The target is a PaaI family thioesterase from Myroides.

Target sequence: MSSRVVSVEKGQVVFELKGEEFHYNLIGSLHGGIISTVLDSAIGCSLLSTLEIGESFTSLDLKVNFLRRITADTPPLTTKTKIIHKGRTTAYLECELLDAEGKLYAHAVSNCMIFR

Starting nanobody, numbered sequentially along its chain: QVKLEESGGGLVQAGRSLRLSCAASEHTSIILAMGWFRQAPGKERESVAVIFLGDGDTSYADSVKGRFTISRDNAKKTLYLQMNSLKPEDTAVYYCAARLLSFGGADSWGQGTQVTVSS

This is the structural model for those sequences.
């Protein structure tokens, strides 16, 4: 799986997914597990970027909606994360996987727990 | 993992200055933030100064504002803490820490350097 961090700001760590290095299923589509891993990473890293040194977190769930097929011909995709809610001990985030034109390929939401 | 090594601690008279350095080793991890923490005998470790590497934003403990300055030399991968107008209350072991962009939110900590301020 070929993904990399392309920018880091508080609350927004952006990953890029490149097509040439993808693992594809038998019908030529990118495996859902790979897509889910990228979205989970973007969510987790984006949350982490808002936490103090000494704080950690864990994901409680992850729900992914696969909305457009990703194939070898798909242009590079990037993540866009939104912190919907962040309290003292819990957080709820969403993440979109988009192309340069803003087409939505996948969407995820996750509840996270924050530890000191 | 990132290895952090502090230097520059020592014994200094109140009112004087000291500069701490923290060298970060070769690493593949992205560092989100770095900071200085301190622990006096019998007390819990406390945050002194933190710098966010994305935008360079800094924060300081109220007790050191205006006296301490955190900075980083990106080329040398070195974090600094300039400590001016030192007080006996600043006596502590000072630790360098880095918040890594890694699974589980790992932080890396140095071994610490002793700063002792005599009156």
């Amino acid at each position: 799986m070929s993904s990399r961090v392309v920018s880091v700001e508080k609350g927004q760590v952006v990953f890029e997914l490149k097509g040439e290095e993808f693992h594809y299923n038998l019908i030529g589509s990118l495996h859902g597990g790979i897509i889910s891993t990228v979205l989970d990473s973007a969510i987790g890293c984006s949350l982490l970027s808002t936490l103090e040194i000494g704080e950690s977190f864990t994901s409680l769930d992850l729900k992914v909606n696969f909305l457009r097929r990703i194939t070898a011909d798909t242009p590079p995709l990037t993540t866009k994360t939104k912190i919907i809610h962040k309290g003292r001990t819990t957080a709820y985030l969403e993440c979109e996987l988009l192309d340069a034109e803003g087409k939505l390929y996948a969407h995820a939401v996750s509840n996270c727990m924050i530890f000191r | 993992q990132v290895k952090l090594e502090e230097s520059g601690g020592g014994l200094v008279q109140a009112g004087r200055s000291l500069r701490l350095s923290c060298a970060a080793s070769e690493h593949t991890s992205i560092i989100l933030a770095m900071g200085w923490f301190r622990q006096a005998p019998g007390k819990e470790r406390e945050s002194v100064a933190v710098i966010f590497l994305g935008d360079g934003d800094t924060s300081y403990a109220d007790s050191v504002k205006g006296r301490f300055t955190i900075s980083r030399d990106n080329a040398k991968k070195t974090l600094y803490l300039q400590m001016n107008s030192l007080k006996p209350e600043d006596t502590a072991v000072y630790y360098c820490a880095a918040r890594l962009l890694s699974f589980g939110g790992a932080d890396s900590w140095g071994q610490g350097t002793q700063v002792t301020v005599s009156s």

Every structure and binding effect here is a computer prediction, not a measurement.

## Round 1: L32Y

Q: What happens when the binder takes L32Y in CDR1?

A: The substitution is predicted to be very harmful. L32 rests against L48 and S49 on a target helix, and with tyrosine the model cannot place the binder reliably. The ring may be too bulky for this spot.

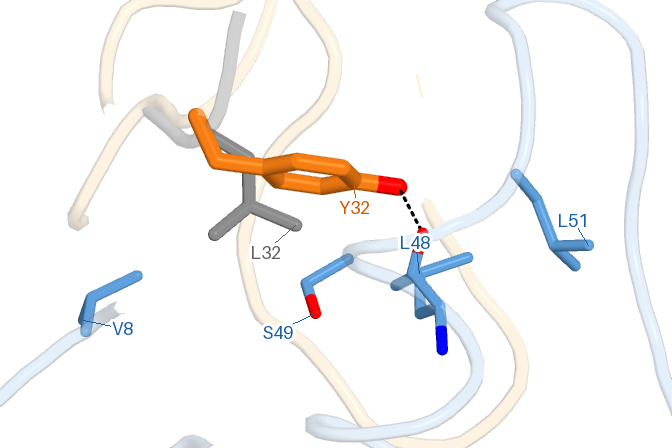
L32Y, with the old side chain in gray, the new one in orange, and target V8, L48, S49 and L51 in blue. Only one of the repeated predictions is pictured each time, with dashes for its possible hydrogen bonds; the text counts only contacts that most of the models share.

## Round 2: A97Y, R99W and D107H

Q: How does the binder fare with A97Y, R99W and D107H together in CDR3?

A: It comes out far behind in the prediction. All three original residues contact target I53. R99 also hydrogen-bonds to the target backbone at L51, E52 and E55, and D107 does so at G54. The variant has no dependable pose. The new rings may crowd this target loop, but none can be blamed individually.

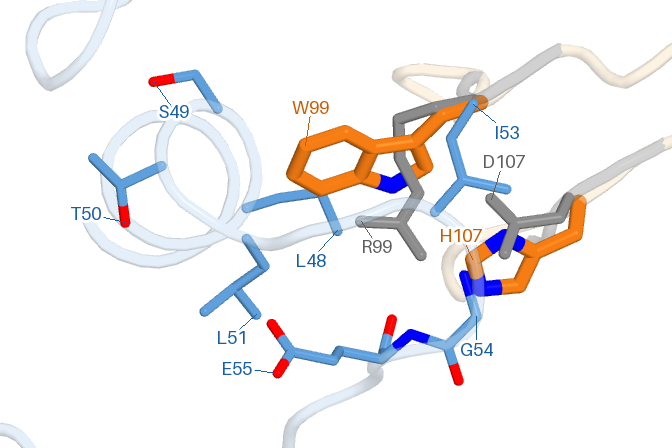
R99W and D107H laid onto the earlier design's pose, near target L48, L51, I53, G54 and E55.

## Round 3: F52Y

Q: What does F52Y do in the binder's CDR2?

A: It is predicted to be harmless, with no real gain, so F52 stays. Phenylalanine lies against target K10, whereas tyrosine only grazes target E52. These contacts do not explain the tie.

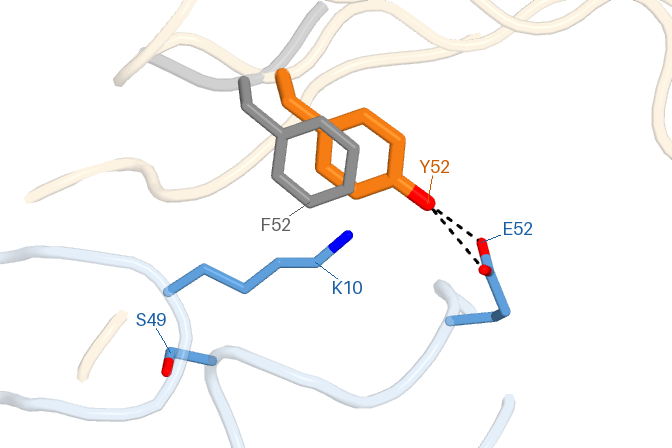
F52Y with target K10, S49 and E52.

## Round 4: R99Y

Q: What follows from R99Y alone in CDR3?

A: The variant is expected to be a much weaker binder. R99 lies along target L48 and I53 while donating hydrogen bonds to the loop's backbone. Tyrosine leaves the binder's placement uncertain, probably because a rigid, neutral ring cannot reach the same backbone oxygens.

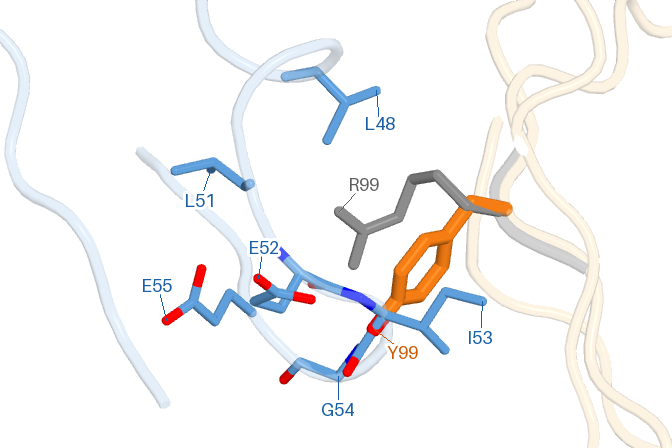
R99Y overlaid on the earlier design's pose, beside target L48 and L51 through E55.

## Round 5: L32K

Q: How does L32K in CDR1 compare with the working design?

A: By the model, it is far less likely to bind. No reliable arrangement replaces leucine's contacts with target L48 and S49. A charge is probably costly beside the target's nonpolar L48.

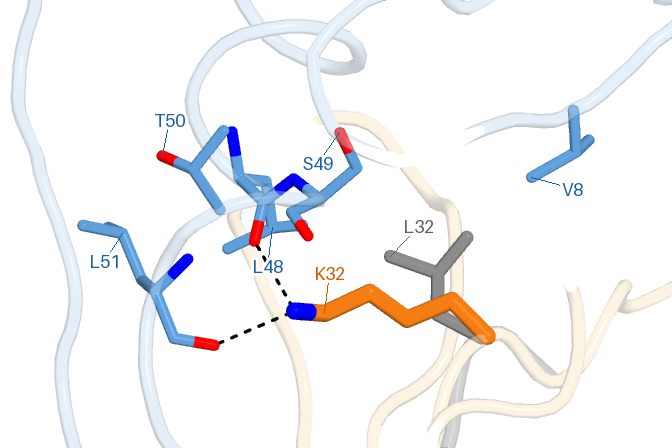
L32K near target V8, L48, S49, T50 and L51.

## Round 6: L32V

Q: And L32V at the same binder position?

A: Valine comes out behind in the prediction, though by less than tyrosine or lysine. Its pose is also unresolved. It keeps leucine's hydrophobic character but may be too short to reach target L48 and S49 well.

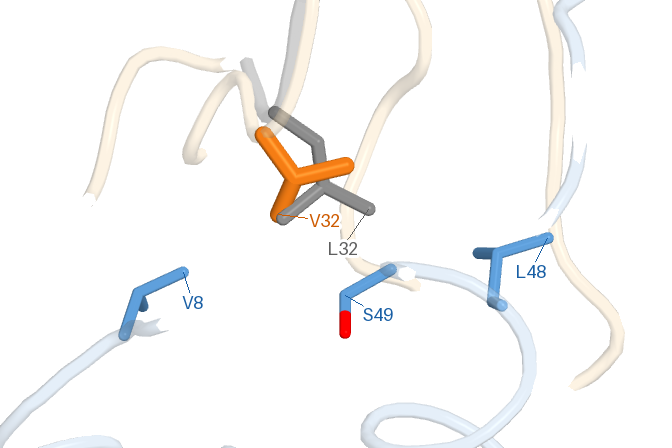
L32V beside target V8, L48 and S49.

## Round 7: L100G

Q: What is the effect of L100G in CDR3?

A: The prediction is that it is harmful. L100 only brushes target L48, yet the variant has no settled position on the target. Lost contact explains little here; glycine may instead make CDR3 too flexible.

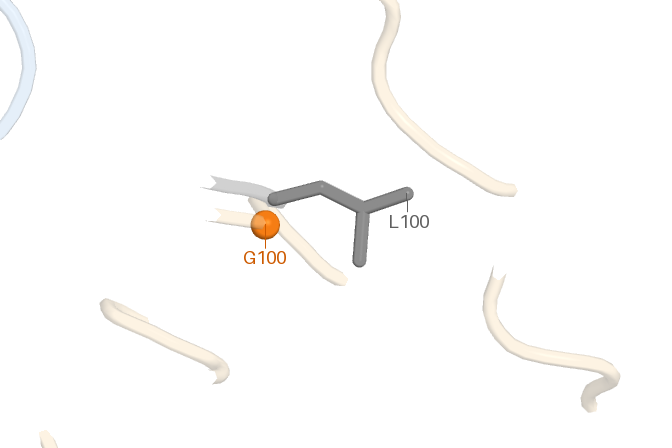
L100G, with no target residue close enough to be drawn.

## Round 8: D107W

Q: Where does D107W in CDR3 leave the binder?

A: It falls far behind in the prediction. D107 touches target I53 and hydrogen-bonds to the backbone of target G54, while the variant cannot be placed with confidence. Tryptophan is much larger and lacks aspartate's acceptor oxygens, and either difference could matter.

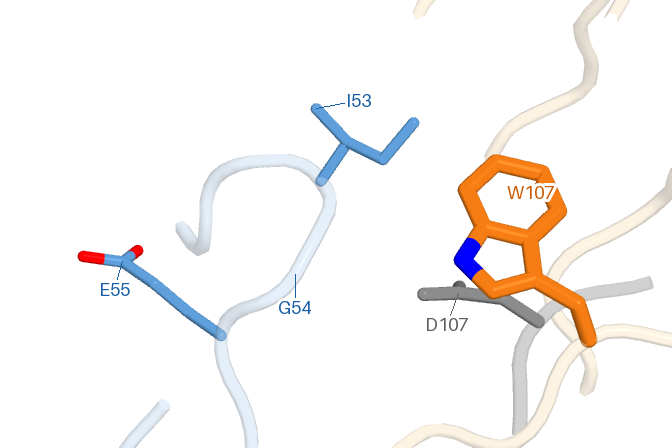
D107W next to target I53, G54 and E55.

## Round 9: L101G

Q: What comes of L101G in CDR3?

A: A weaker binder is expected. L101 sits on a hydrophobic patch formed by target V13, in a strand, and C45, in a helix. Glycine has no side chain to cover it, which may be why no clear pose emerges.

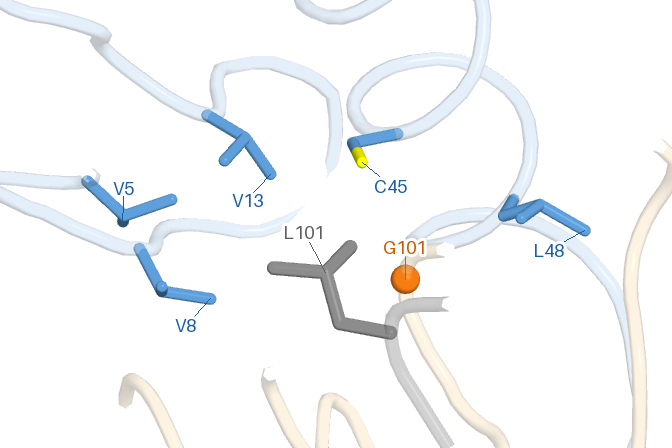
L101G with target V5, V8, V13, C45 and L48.

## Round 10: D55S, D57S and G105S

Q: What if D55S and D57S in CDR2 are combined with G105S in CDR3?

A: The combination is less likely to bind, by the model. Neither aspartate has a lasting target contact, and G105 only skims target L48. The variant's pose is uncertain, and the contacts neither explain the loss nor single out a substitution.

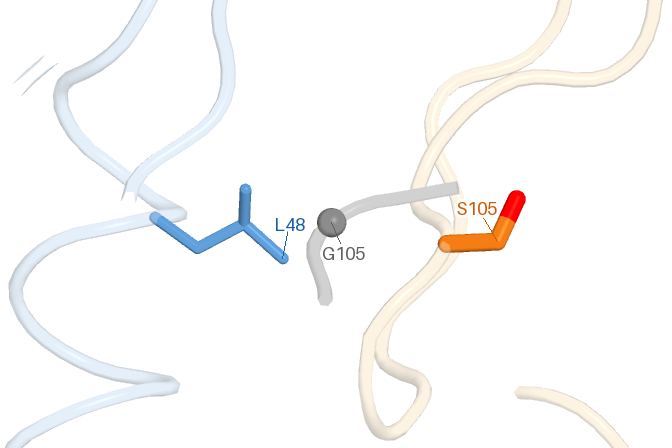
G105S laid onto the earlier design's pose, near target L48.

## Round 11: L101I

Q: How does the binder respond to L101I in CDR3?

A: This substitution is predicted to be harmful. Leucine's fit against target V13 and C45 gives way to an unreliable placement. Isoleucine is equally large but branches nearer the backbone, which suggests that shape matters as well as hydrophobicity.

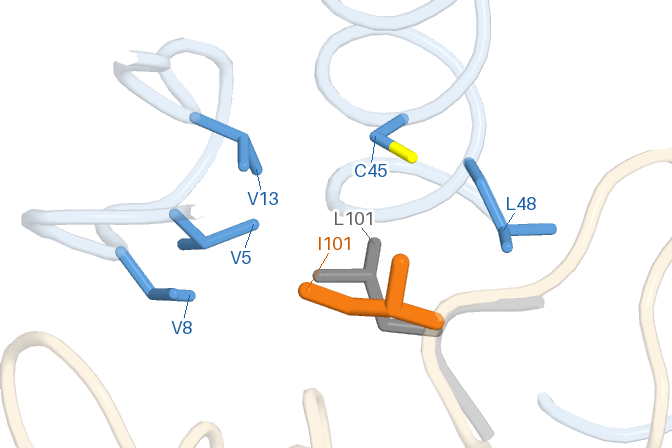
L101I among target V5, V8, V13, C45 and L48.

## Round 12: A33L

Q: What does the model make of A33L in CDR1?

A: It expects a weaker binder. A33 makes only glancing contact with target I53, and leucine yields no trustworthy pose. There may be too little room for the longer side chain.

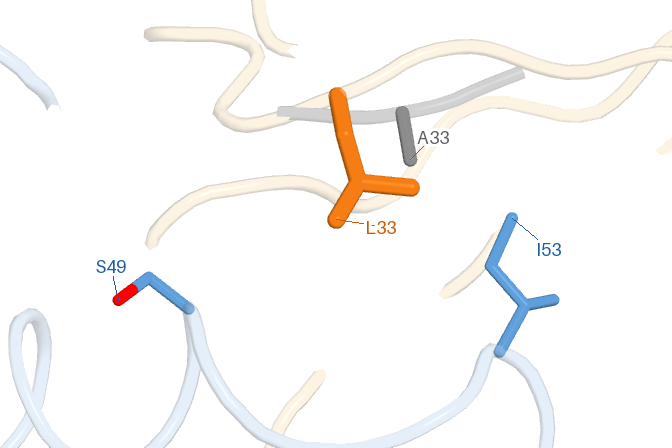
A33L near target S49 and I53.

## Round 13: M34F

Q: What changes with M34F in CDR1?

A: The two designs come out about level in the prediction. Both side chains hardly reach target I53, so this position seems peripheral to the interface. The working design is still the starting sequence.

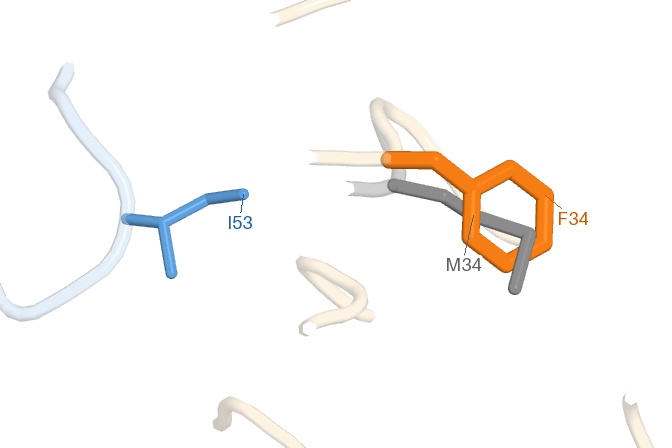
M34F with target I53.

## Round 14: R99K

Q: How does R99K in CDR3 turn out?

A: It comes out ahead in the prediction and enters the working design. Lysine keeps the contact with target I53 and the backbone hydrogen bonds to E52 and E55. It gives up the L48 contact and the L51 hydrogen bond, but nestles against target L51 and E52. Binder F103 also gains contact with target G44. The shorter side chain, still positive, may fit the loop more closely.

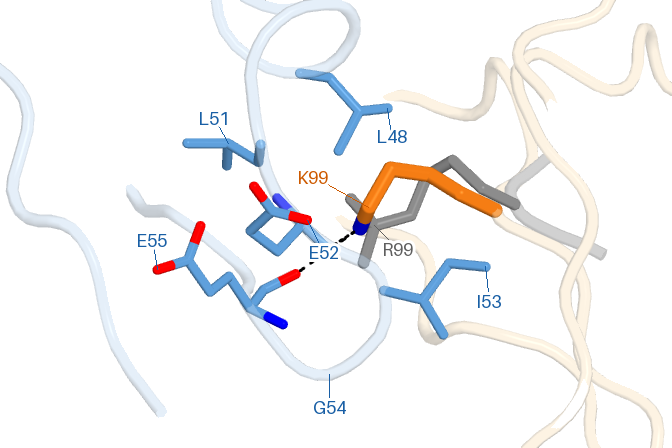
R99K beside target L48 and L51 through E55.

## Round 15: T28S, A33S and F103P

Q: What results from T28S and A33S in CDR1 with F103P in CDR3?

A: The set is predicted to be helpful, and all three are carried forward. Binder position 28 has no persistent target contact before or after. A33, which now presses on target I53, becomes a serine that just grazes it. F103 contacts target D40, G44 and F57, whereas proline holds no steady contact. Thinner contacts do not explain the gain, and no single substitution can take the credit.

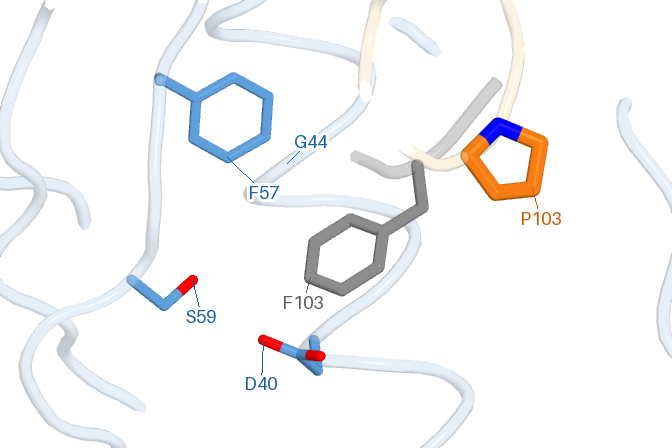
F103P with target D40, G44, F57 and S59.

## Round 16: A97L

Q: What does A97L in CDR3 do to the working design?

A: Binding becomes far less likely, by the model. Alanine's methyl group sits against target I53, and with leucine no convincing pose is found. A larger residue probably takes up the space that I53 needs.

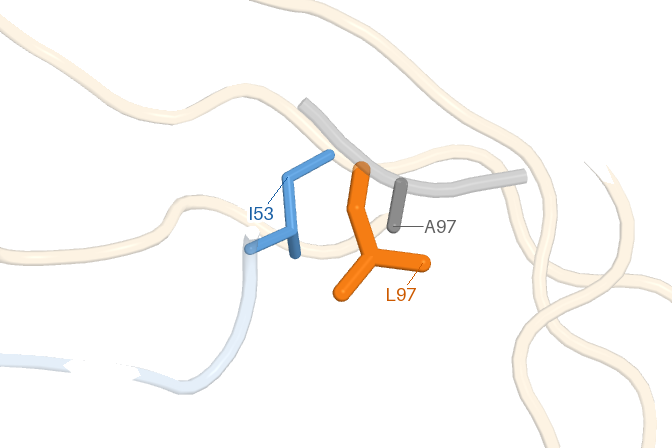
A97L beside target I53.

## Round 17: G54V

Q: How does G54V in the binder's CDR2 compare?

A: The variant is expected to be a stronger binder and becomes the working design. Glycine has no stable target contact, while valine reaches V8 and E9 on a target strand. Binder P103 also comes to rest on target C45. The added nonpolar surface plausibly extends the interface.

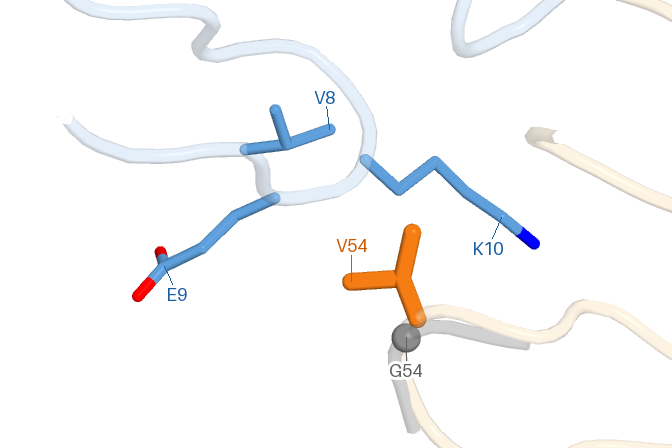
Binder G54V near target V8, E9 and K10.

## Round 18: S102N

Q: What is the outcome of S102N in CDR3?

A: It is predicted to be neutral, and S102 stays. Serine and asparagine both only brush target L48, so exchanging these small polar residues probably alters little.

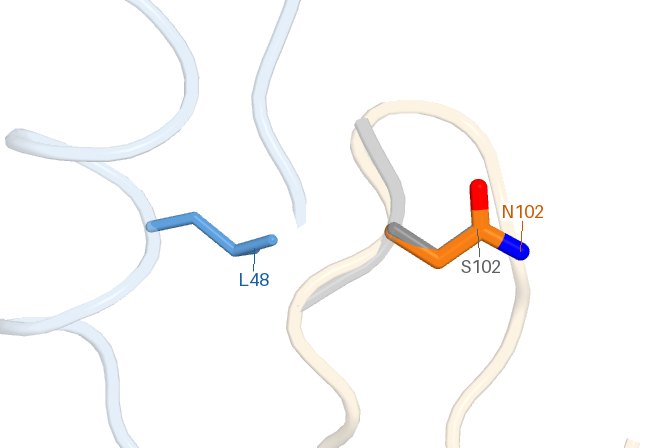
S102N with target L48.

## Round 19: K99R

Q: What happens when K99R returns arginine to CDR3?

A: The variant comes out far behind in the prediction, so lysine stays. Arginine retains the contacts with target L48 and I53 and the backbone hydrogen bonds to E52 and E55, but loses lysine's close fit against L51 and E52. Together with round 14, this suggests that packing is what separates these two positive residues.

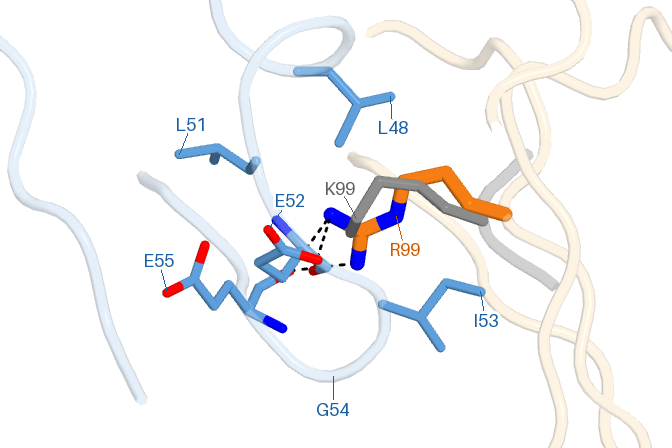
K99R beside target L48 and L51 through E55.

## The resulting design

The best design, from round 17, carries T28S, A33S, G54V, R99K and F103P. It comes out far ahead of the start in the prediction, with a confidently modelled interface.

Final sequence: QVKLEESGGGLVQAGRSLRLSCAASEHSSIILSMGWFRQAPGKERESVAVIFLVDGDTSYADSVKGRFTISRDNAKKTLYLQMNSLKPEDTAVYYCAAKLLSPGGADSWGQGTQVTVSS

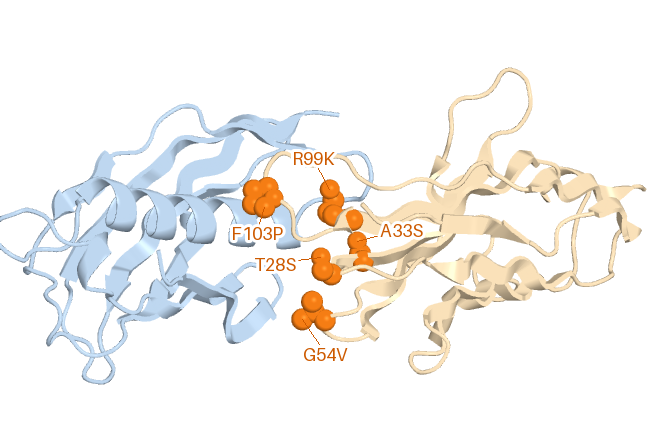
The whole final complex, with the target in pale blue, the binder in pale orange, and side chains that differ from the start as orange spheres.

## What this target wants

The predictions favor a binder that holds the target loop from L51 to E55. Binder A97, K99 and D107, with framework residues F37 and W109, surround target I53, while K99 and D107 hydrogen-bond to the loop's backbone. Among the residues tried, the model prefers small alanine at 97, lysine at 99 and aspartate at 107.

Around that loop, the predictions favor nonpolar side chains of the appropriate shape: binder L32 on target L48 and S49, binder L101 on target V5, V13 and C45, and binder V54 on target V8 and E9. Binder F52 meets target K10, though tyrosine does about as well. Binder S28, S33 and P103 are supported only as a group.

In the binder, the predictions argue against added bulk at 33, 97 and 107, an aromatic ring at 99, and glycine at 100 or 101. They also discourage replacing leucine at 32 or 101, where even a closely related hydrophobic residue is expected to weaken binding.